Designing a minibinder against Drosophila rhopaloa glutathione S-transferase D7-like

The most distinctive residue at this site on Drosophila rhopaloa glutathione S-transferase D7-like is a loop methionine, around which the helices of a 66-residue minibinder gather. All structures and outcomes here are predictions, with no affinity measurements behind them.

Target sequence: MPNMDFYNMPGAPASRAIQMIAKAVGVELNSKFMNTMEGDQLKPEFVKINPQHTIPTLVDDGFAIWESRAIAVYLVEKYGKADSPLYPKDPKKRALINQRLYFDMGTLYDAQAKYFFPLFRTGKLGDQEALDKVNTAFGFLNTFLEGQDFVTGSELTVADLVILATVSTIEMIPFDIQKFPNVERWYKNAPKVAPGWDENLESLKNAKKFLEEKLAEKK

Starting binder: SRREEILAEIQAMPDGEFDDLFGRVLWGDPVPLELAEVFIDYVNANPALKRIERTYFAHVGVPDSR

The predicted pose of the binder on its target:
Amino acid sequence: MPNMDFYNMPGAPASRAIQMIAKAVGVELNSKFMNTMEGDQLKPEFVKINPQHTIPTLVDDGFAIWESRAIAVYLVEKYGKADSPLYPKDPKKRALINQRLYFDMGTLYDAQAKYFFPLFRTGKLGDQEALDKVNTAFGFLNTFLEGQDFVTGSELTVADLVILATVSTIEMIPFDIQKFPNVERWYKNAPKVAPGWDENLESLKNAKKFLEEKLAEKK
Amino acid sequence: SRREEILAEIQAMPDGEFDDLFGRVLWGDPVPLELAEVFIDYVNANPALKRIERTYFAHVGVPDSR
Repeated sequence: MPNMDFYNMPGAPASRAIQMIAKAVGVELNSKFMNTMEGDQLKPEFVKINPQHTIPTLVDDGFAIWESRAIAVYLVEKYGKADSPLYPKDPKKRALINQRLYFDMGTLYDAQAKYFFPLFRTGKLGDQEALDKVNTAFGFLNTFLEGQDFVTGSELTVADLVILATVSTIEMIPFDIQKFPNVERWYKNAPKVAPGWDENLESLKNAKKFLEEKLAEKK
Repeated sequence: SRREEILAEIQAMPDGEFDDLFGRVLWGDPVPLELAEVFIDYVNANPALKRIERTYFAHVGVPDSR
């Protein structure tokens, strides 16, 4: 059994994504919880493993890798079946999956995070400019899903699992997903075939409750 | 000093930028090392901010190390 140390911050989409992918390929992660506000990620012993001091970080039997989207691909390639539909060998399919992973990192997660983060301190969501960027990002995702079941086509891939983790953060607040009918359809259906989905929702459950209480205290 | 300059930047930071930084440190997103160090000290020195991060950790099920 490989020694898979997973330096993890529960609740964060990147960590939830890797937990789903680990389930999909049948690997067990040895969770090492990181208290980021006590600076666990900044300690010399961790910086030696990951000089960018980011979470999540995976150490697979001495091999250190970070960037959740790179971890996701690594896990499928190493532990998944040969030519797994999660990350197939076909160059065009692989290119589309990679394109969606970079979209998640630079557009979808980034916009969503900026809109959501004010809740932690203030109990209020971000301003209209931040909301506009979320709506623009969800609009692109809606376009990608037009006429197809999954974010790159007819098959569930690592891109779906990663983007499901990002999108599921909306469970923390009332969000009008109905404005994006293809996203709404995909979000209703893709979880039915997404390994680890119940664990992803459980990771969100207490954060959702905390934030709902913060929103209710607004008055 | 460099630390004092960073602290002044944090104290002058607009709310939106502050809240983004708070979430990025909390979730382990990329933040320059010196900024993260000074920001964490700032949060821990502020009882209201410290209470927020403790409450969040309790809700997401991080094991109590005590």

That methionine is the target's Met37. The site also includes a helical stretch carrying Phe117, Phe120 and Arg121, a patch running from Met9 to Pro13, and Leu42 and Phe210 on other helices. Each step changes the current lead, meaning the best binder so far.

Step 1 is p.Val25Leu + p.Tyr56Leu + p.Phe57Tyr. Binder Val25, in helix 2, touches target Met37 and hydrogen-bonds to Thr36 through its backbone. In helix 4, Tyr56 meets target Met9, Phe120 and Phe210, while Phe57 meets Met9, Asn35 and Met37. The set is expected to hurt. Leu25 keeps the same partners, but Leu56 loses Met9, and Tyr57 trades Met37 for hydrogen bonds to Asn35 and Thr36. Poorer coverage of the methionines may be the cost.

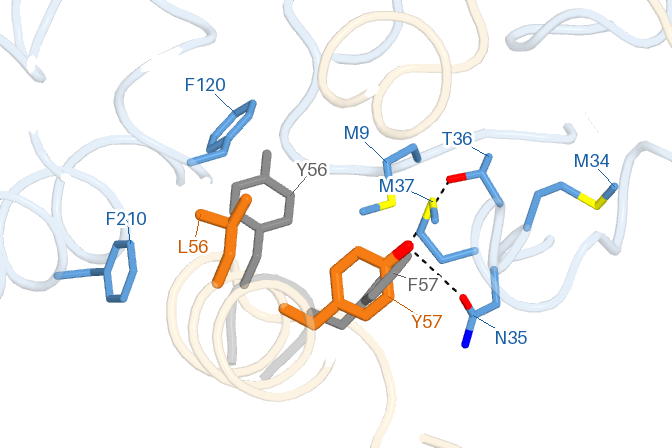
Binder changes p.Phe57Tyr and p.Tyr56Leu, with old side chains gray and new ones orange, beside target Met9, Asn35, Met37, Phe120 and Phe210 in blue. Here and below, any dashes link polar atoms that lie close in one sampled model; the discussion ignores those that don't recur across predictions.

Step 2 tries p.Asp19Glu + p.Arg24Phe + p.Val62Asn. In helix 2, Asp19 touches target Pro118 and forms a salt bridge with Arg121, while Arg24 pairs with Asp110 and leans on Phe117. Val62, in the binder's tail, touches target Pro10. The predicted effect is strongly negative. No reliable binding arrangement emerges, so disrupted charge pairing is only a guess at the cause.

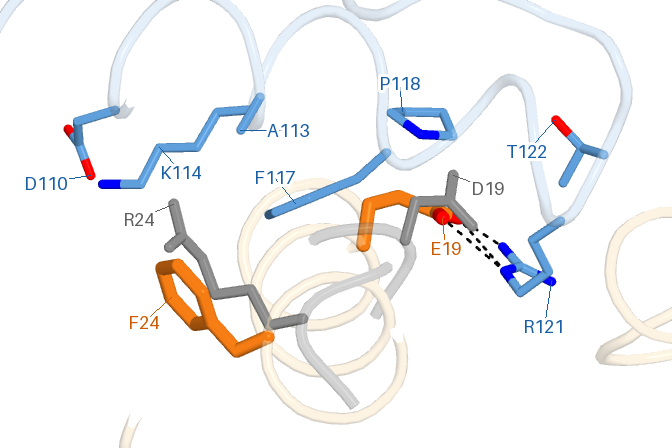
Binder changes p.Asp19Glu and p.Arg24Phe with target Asp110, Lys114, Phe117 and Arg121.

Step 3, p.Trp27Tyr, alters a helix 2 ring lying against target Ala12, Pro13, Tyr109, Phe117 and Phe120. The predicted effect is neutral, and the current lead stays. Tyrosine loses Tyr109 but picks up Met9, suggesting that a smaller aromatic ring can serve this hydrophobic pocket.

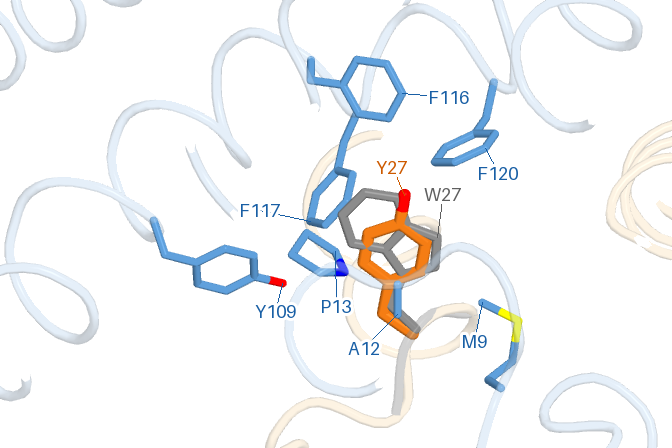
Binder change p.Trp27Tyr among target Met9, Pro13, Tyr109, Phe117 and Phe120.

Step 4 makes p.Leu49Ile in helix 4, where leucine rests on target Arg121. It is expected to make little difference and is not kept. Isoleucine only grazes the arginine, and binder Asp15 loses its salt bridge there. New contacts, including binder Phe22 against Arg121, may compensate.

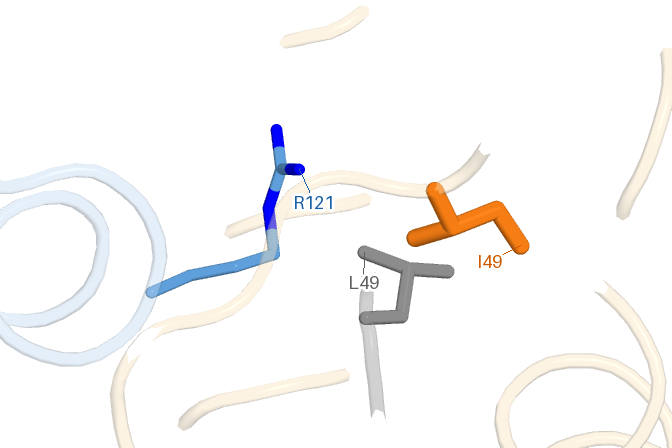
Binder change p.Leu49Ile beside target Arg121, with the old binder overlaid on the new pose.

Step 5 combines p.Phe18Ile + p.Gly28Asp + p.Phe57Ile. Phe18 in helix 2 touches target Arg121, loop residue Gly28 bonds backbone to backbone with target Ile55, and Phe57 covers Met9, Asn35 and Met37. This is expected to hurt badly. The binder can no longer be placed with confidence. Losing aromatic surface or crowding the glycine's position could each contribute.

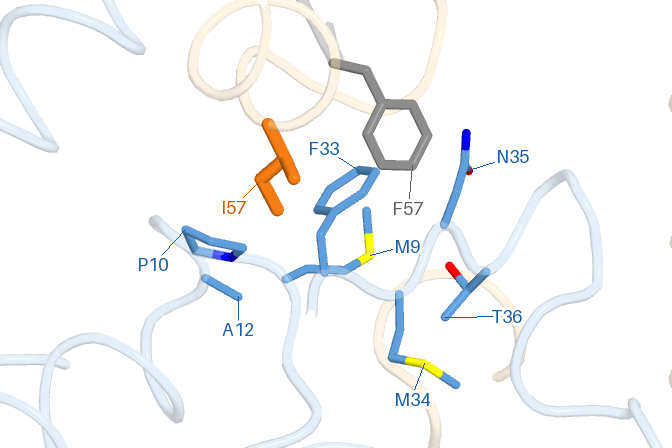
Binder change p.Phe57Ile with target Met9, Pro10, Phe33 and Asn35.

Step 6 is p.Leu33Pro in helix 3, where leucine contacts target Leu42 and His53. The predicted effect is neutral, so leucine stays. Proline retains only His53, and binder Ala36 also lets go of Leu42. The contacts do not explain why these losses are tolerated.

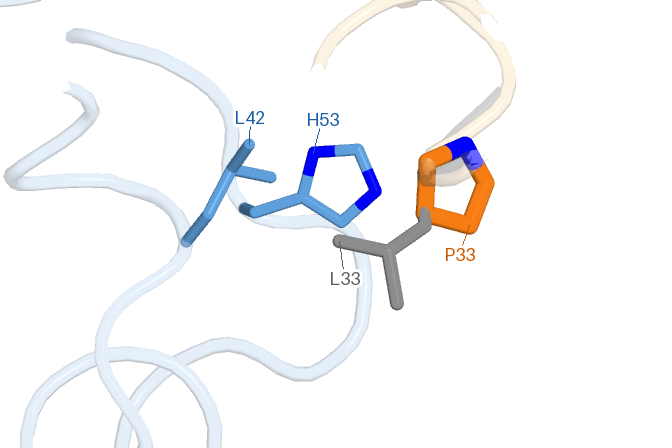
Binder change p.Leu33Pro beside target Leu42 and His53.

Step 7, p.Asn44His, replaces a helix 3 side chain that hydrogen-bonds to the backbone of target Met37. It is expected neither to help nor to hurt, and is set aside. Histidine makes the same bond, so either donor appears adequate.

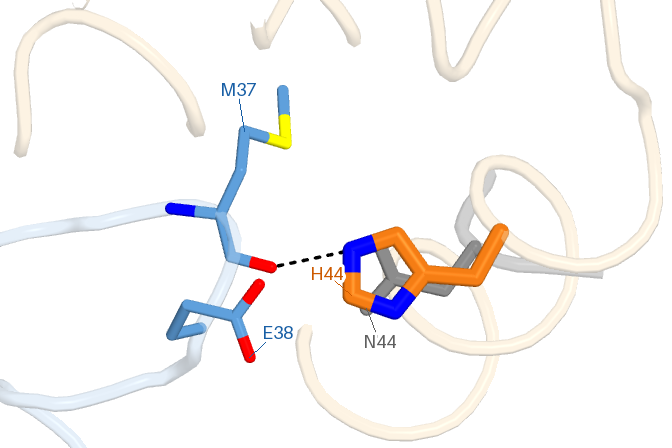
Binder change p.Asn44His beside target Met37 and Glu38.

Step 8 brings p.Ile40His + p.Phe57Trp + p.Val62Trp. Ile40 in helix 3 shares target Met37 with binder Phe57, and Val62 touches target Pro10. Here the predicted effect is negative. His40 bonds to the Met37 backbone while binder Asn44 loses that bond, Trp57 touches Met34 in place of Met37, and Trp62 finds no stable partner. Thinner nonpolar packing around Met37 is a plausible cause.

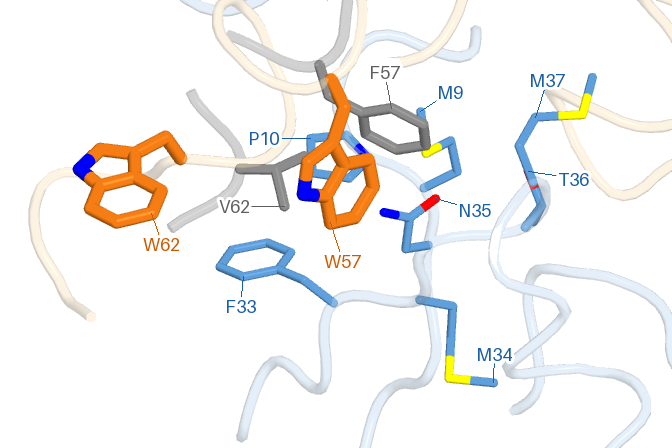
Binder changes p.Phe57Trp and p.Val62Trp with target Met9, Pro10, Met34 and Met37.

Step 9 is p.Ala36Leu in helix 3, where alanine touches target Leu42. It is expected to help, and this design becomes the current lead. Leu36 has the same partner but probably buries more of it, since leucine reaches well beyond alanine's methyl group. Elsewhere, binder Val43 gains target Met37 and Val62 gains Met9, although some contacts lapse, including binder Leu33 with His53.

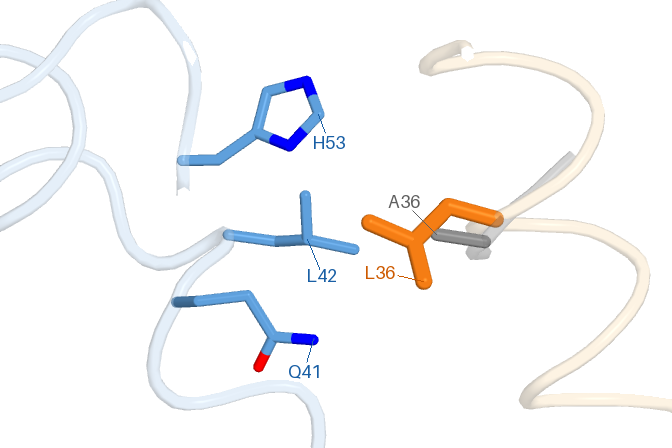
Binder change p.Ala36Leu with target Gln41, Leu42 and His53.

Step 10 applies p.Asp15Met + p.Arg24Ile + p.Tyr56Gln to that design. Binder Asp15 and Arg24 form salt bridges with target Arg121 and Asp110 respectively, and Tyr56 lies against Phe120 and Phe210. The predicted effect is sharply negative. Those bridges vanish, the binder shifts, and Gln56 turns to target Gly123, Lys124 and Leu125. The charges and the ring may together have held the binder in register.

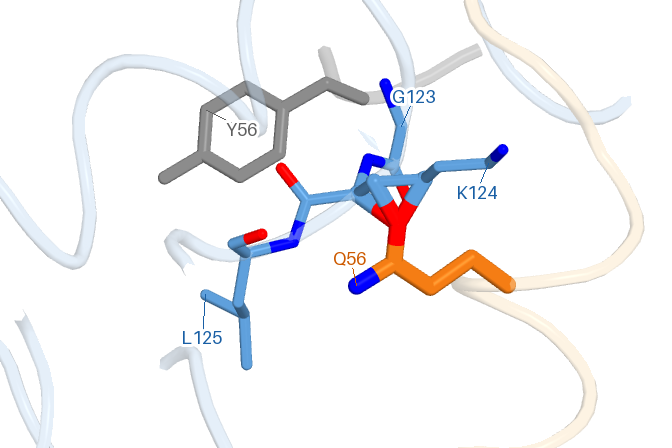
Binder change p.Tyr56Gln with target Gly123, Lys124 and Leu125, the old binder overlaid on the new pose.

Step 11 is p.Trp27Phe + p.Glu53Tyr + p.Arg66Gln. Trp27 occupies the pocket lined by target Ala12, Pro13, Tyr109, Phe116, Phe117 and Phe120. Glu53 in helix 4 touches target Met37, and terminal Arg66 brushes Glu38. The predicted effect is positive, and all three changes join Leu36 in the current lead. Phe27 keeps the pocket apart from Tyr109 and Phe116, Tyr53 covers Met37 and Glu38, and Gln66 only skims target Lys43. Salt bridges also appear from binder Asp20 to Lys114 and from binder Arg54 to Glu38. Replacing an acid with a ring near acidic Glu38 makes chemical sense, but no single change can be credited.

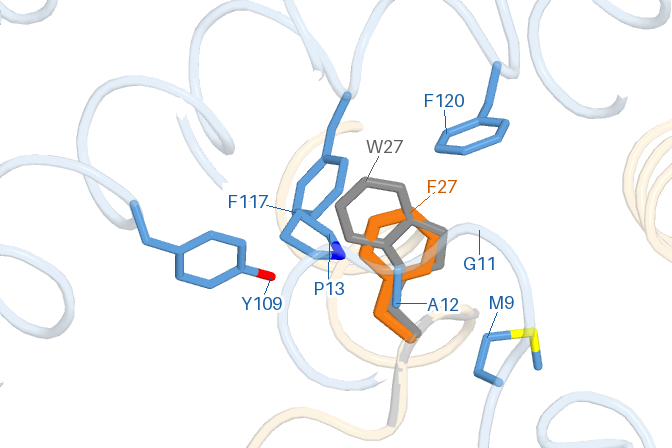
Binder change p.Trp27Phe among target Ala12, Pro13, Tyr109, Phe117 and Phe120.

Step 12 tries p.Gly28Val + p.Ile40Phe + p.Thr55Met. Gly28 has its backbone bond to target Ile55, Ile40 now sits loosely near Met37, and Thr55 in helix 4 touches Phe210. The combination is expected to hurt a great deal. Val28 keeps the bond and adds packing against target Gln41, Thr54 and Ile55, Phe40 reaches Met37, and Met55 adds Glu213 and Lys214. However, binder Phe22 and Val25 lose Met37, and Asp15 loses its salt bridge. The extra bulk may push helix 2 out of place despite the new contacts.

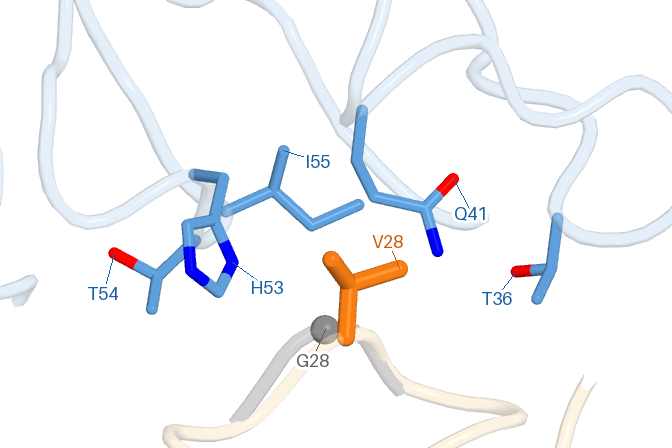
Binder change p.Gly28Val with target Gln41, Thr54 and Ile55.

Step 13 makes p.Asp20Trp + p.Leu26Trp + p.Phe27Tyr, all in helix 2. Asp20 pairs with target Lys114, Leu26 touches Met37 and Phe120 and bonds to Thr36 through its backbone, and Phe27 fills its pocket. The predicted effect is about neutral, so none is adopted. Trp26 and Tyr27 preserve their predecessors' contacts. Trp20 spreads over target Ala113, Lys114 and Phe117, perhaps making up for binder Arg24, which loses Asp110 and Phe117 but also leaves the like-charged Lys114.

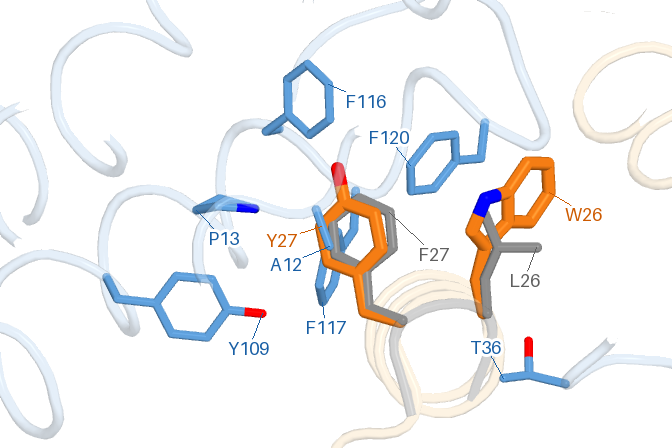
Binder changes p.Phe27Tyr and p.Leu26Trp with target Pro13, Thr36, Phe117 and Phe120.

Step 14 is p.His59Leu in helix 4, where histidine touches target Lys209 and Phe210 and hydrogen-bonds to Glu213. Little difference is expected, and histidine stays. Leucine keeps only Phe210, which suggests that the polar contact adds little.

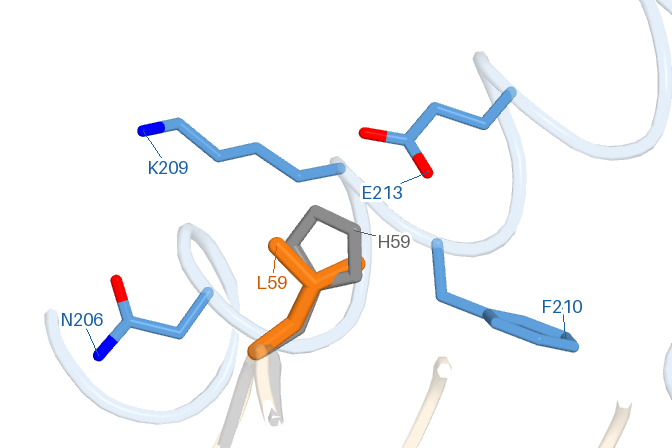
Binder change p.His59Leu with target Lys209, Phe210 and Glu213.

Step 15 combines p.Asp19Asn + p.Leu26Glu + p.Phe57Ile. Asp19 pairs with target Arg121, Leu26 lies against Met37 and Phe120, and Phe57 covers Met9, Asn35 and Met37. A large negative effect is predicted. Asn19 keeps only target Pro118, Glu26 keeps only its backbone bond, and Ile57 touches target Phe33 instead of its former partners. Removing a salt bridge, placing an acid on a nonpolar surface and losing a ring could all contribute.

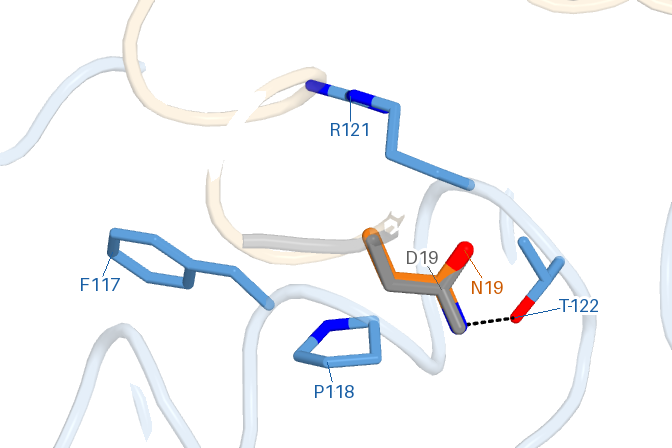
Binder change p.Asp19Asn with target Phe117, Pro118 and Arg121.

The best design overall comes from step 11 and carries p.Trp27Phe + p.Ala36Leu + p.Glu53Tyr + p.Arg66Gln. Relative to the start, the predicted effect is strongly positive, and the interface is modelled with confidence.

Final binder: SRREEILAEIQAMPDGEFDDLFGRVLFGDPVPLELLEVFIDYVNANPALKRIYRTYFAHVGVPDSQ

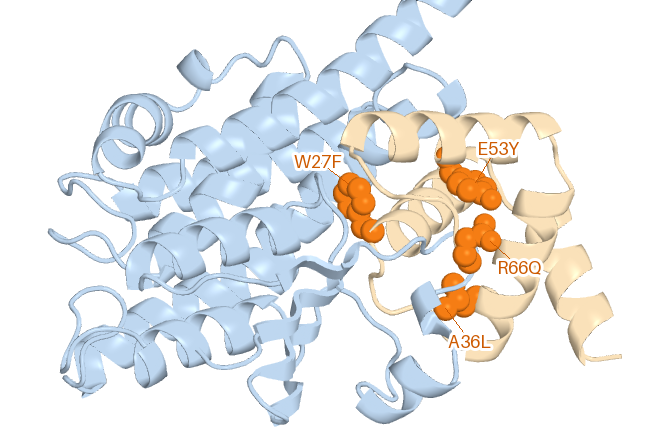
The whole final complex, with the target pale blue, the binder pale orange and the side chains that differ from the start as orange spheres.

The predictions favor a binder that covers target Met37 and Phe120 with nonpolar surface, supplied here by Phe22, Val25, Leu26, Tyr53, Tyr56 and Phe57. Binder position 27 suits an aromatic ring against target Pro13, Phe117 and Phe120, and it need not be tryptophan. Position 36 favors leucine over alanine against target Leu42, the only gain traced to a single change. Position 44 accepts asparagine or histidine as a donor to the Met37 backbone, and positions 33, 49 and 59 tolerate the replacements tried.

Around that core, the favored design matches charges, with binder Asp15 and Asp19 facing target Arg121, Asp20 facing Lys114, Arg24 facing Asp110 and Arg54 facing Glu38. Not every pair looks essential, since some disappear in neutral steps. The predictions argue against replacing binder Tyr56 or Phe57, adding a side chain at Gly28, putting an acid at 26 or a ring at 40, and altering Asp19 or Arg24. Each of those cautions rests on changes made in combination, so the individual blame remains uncertain.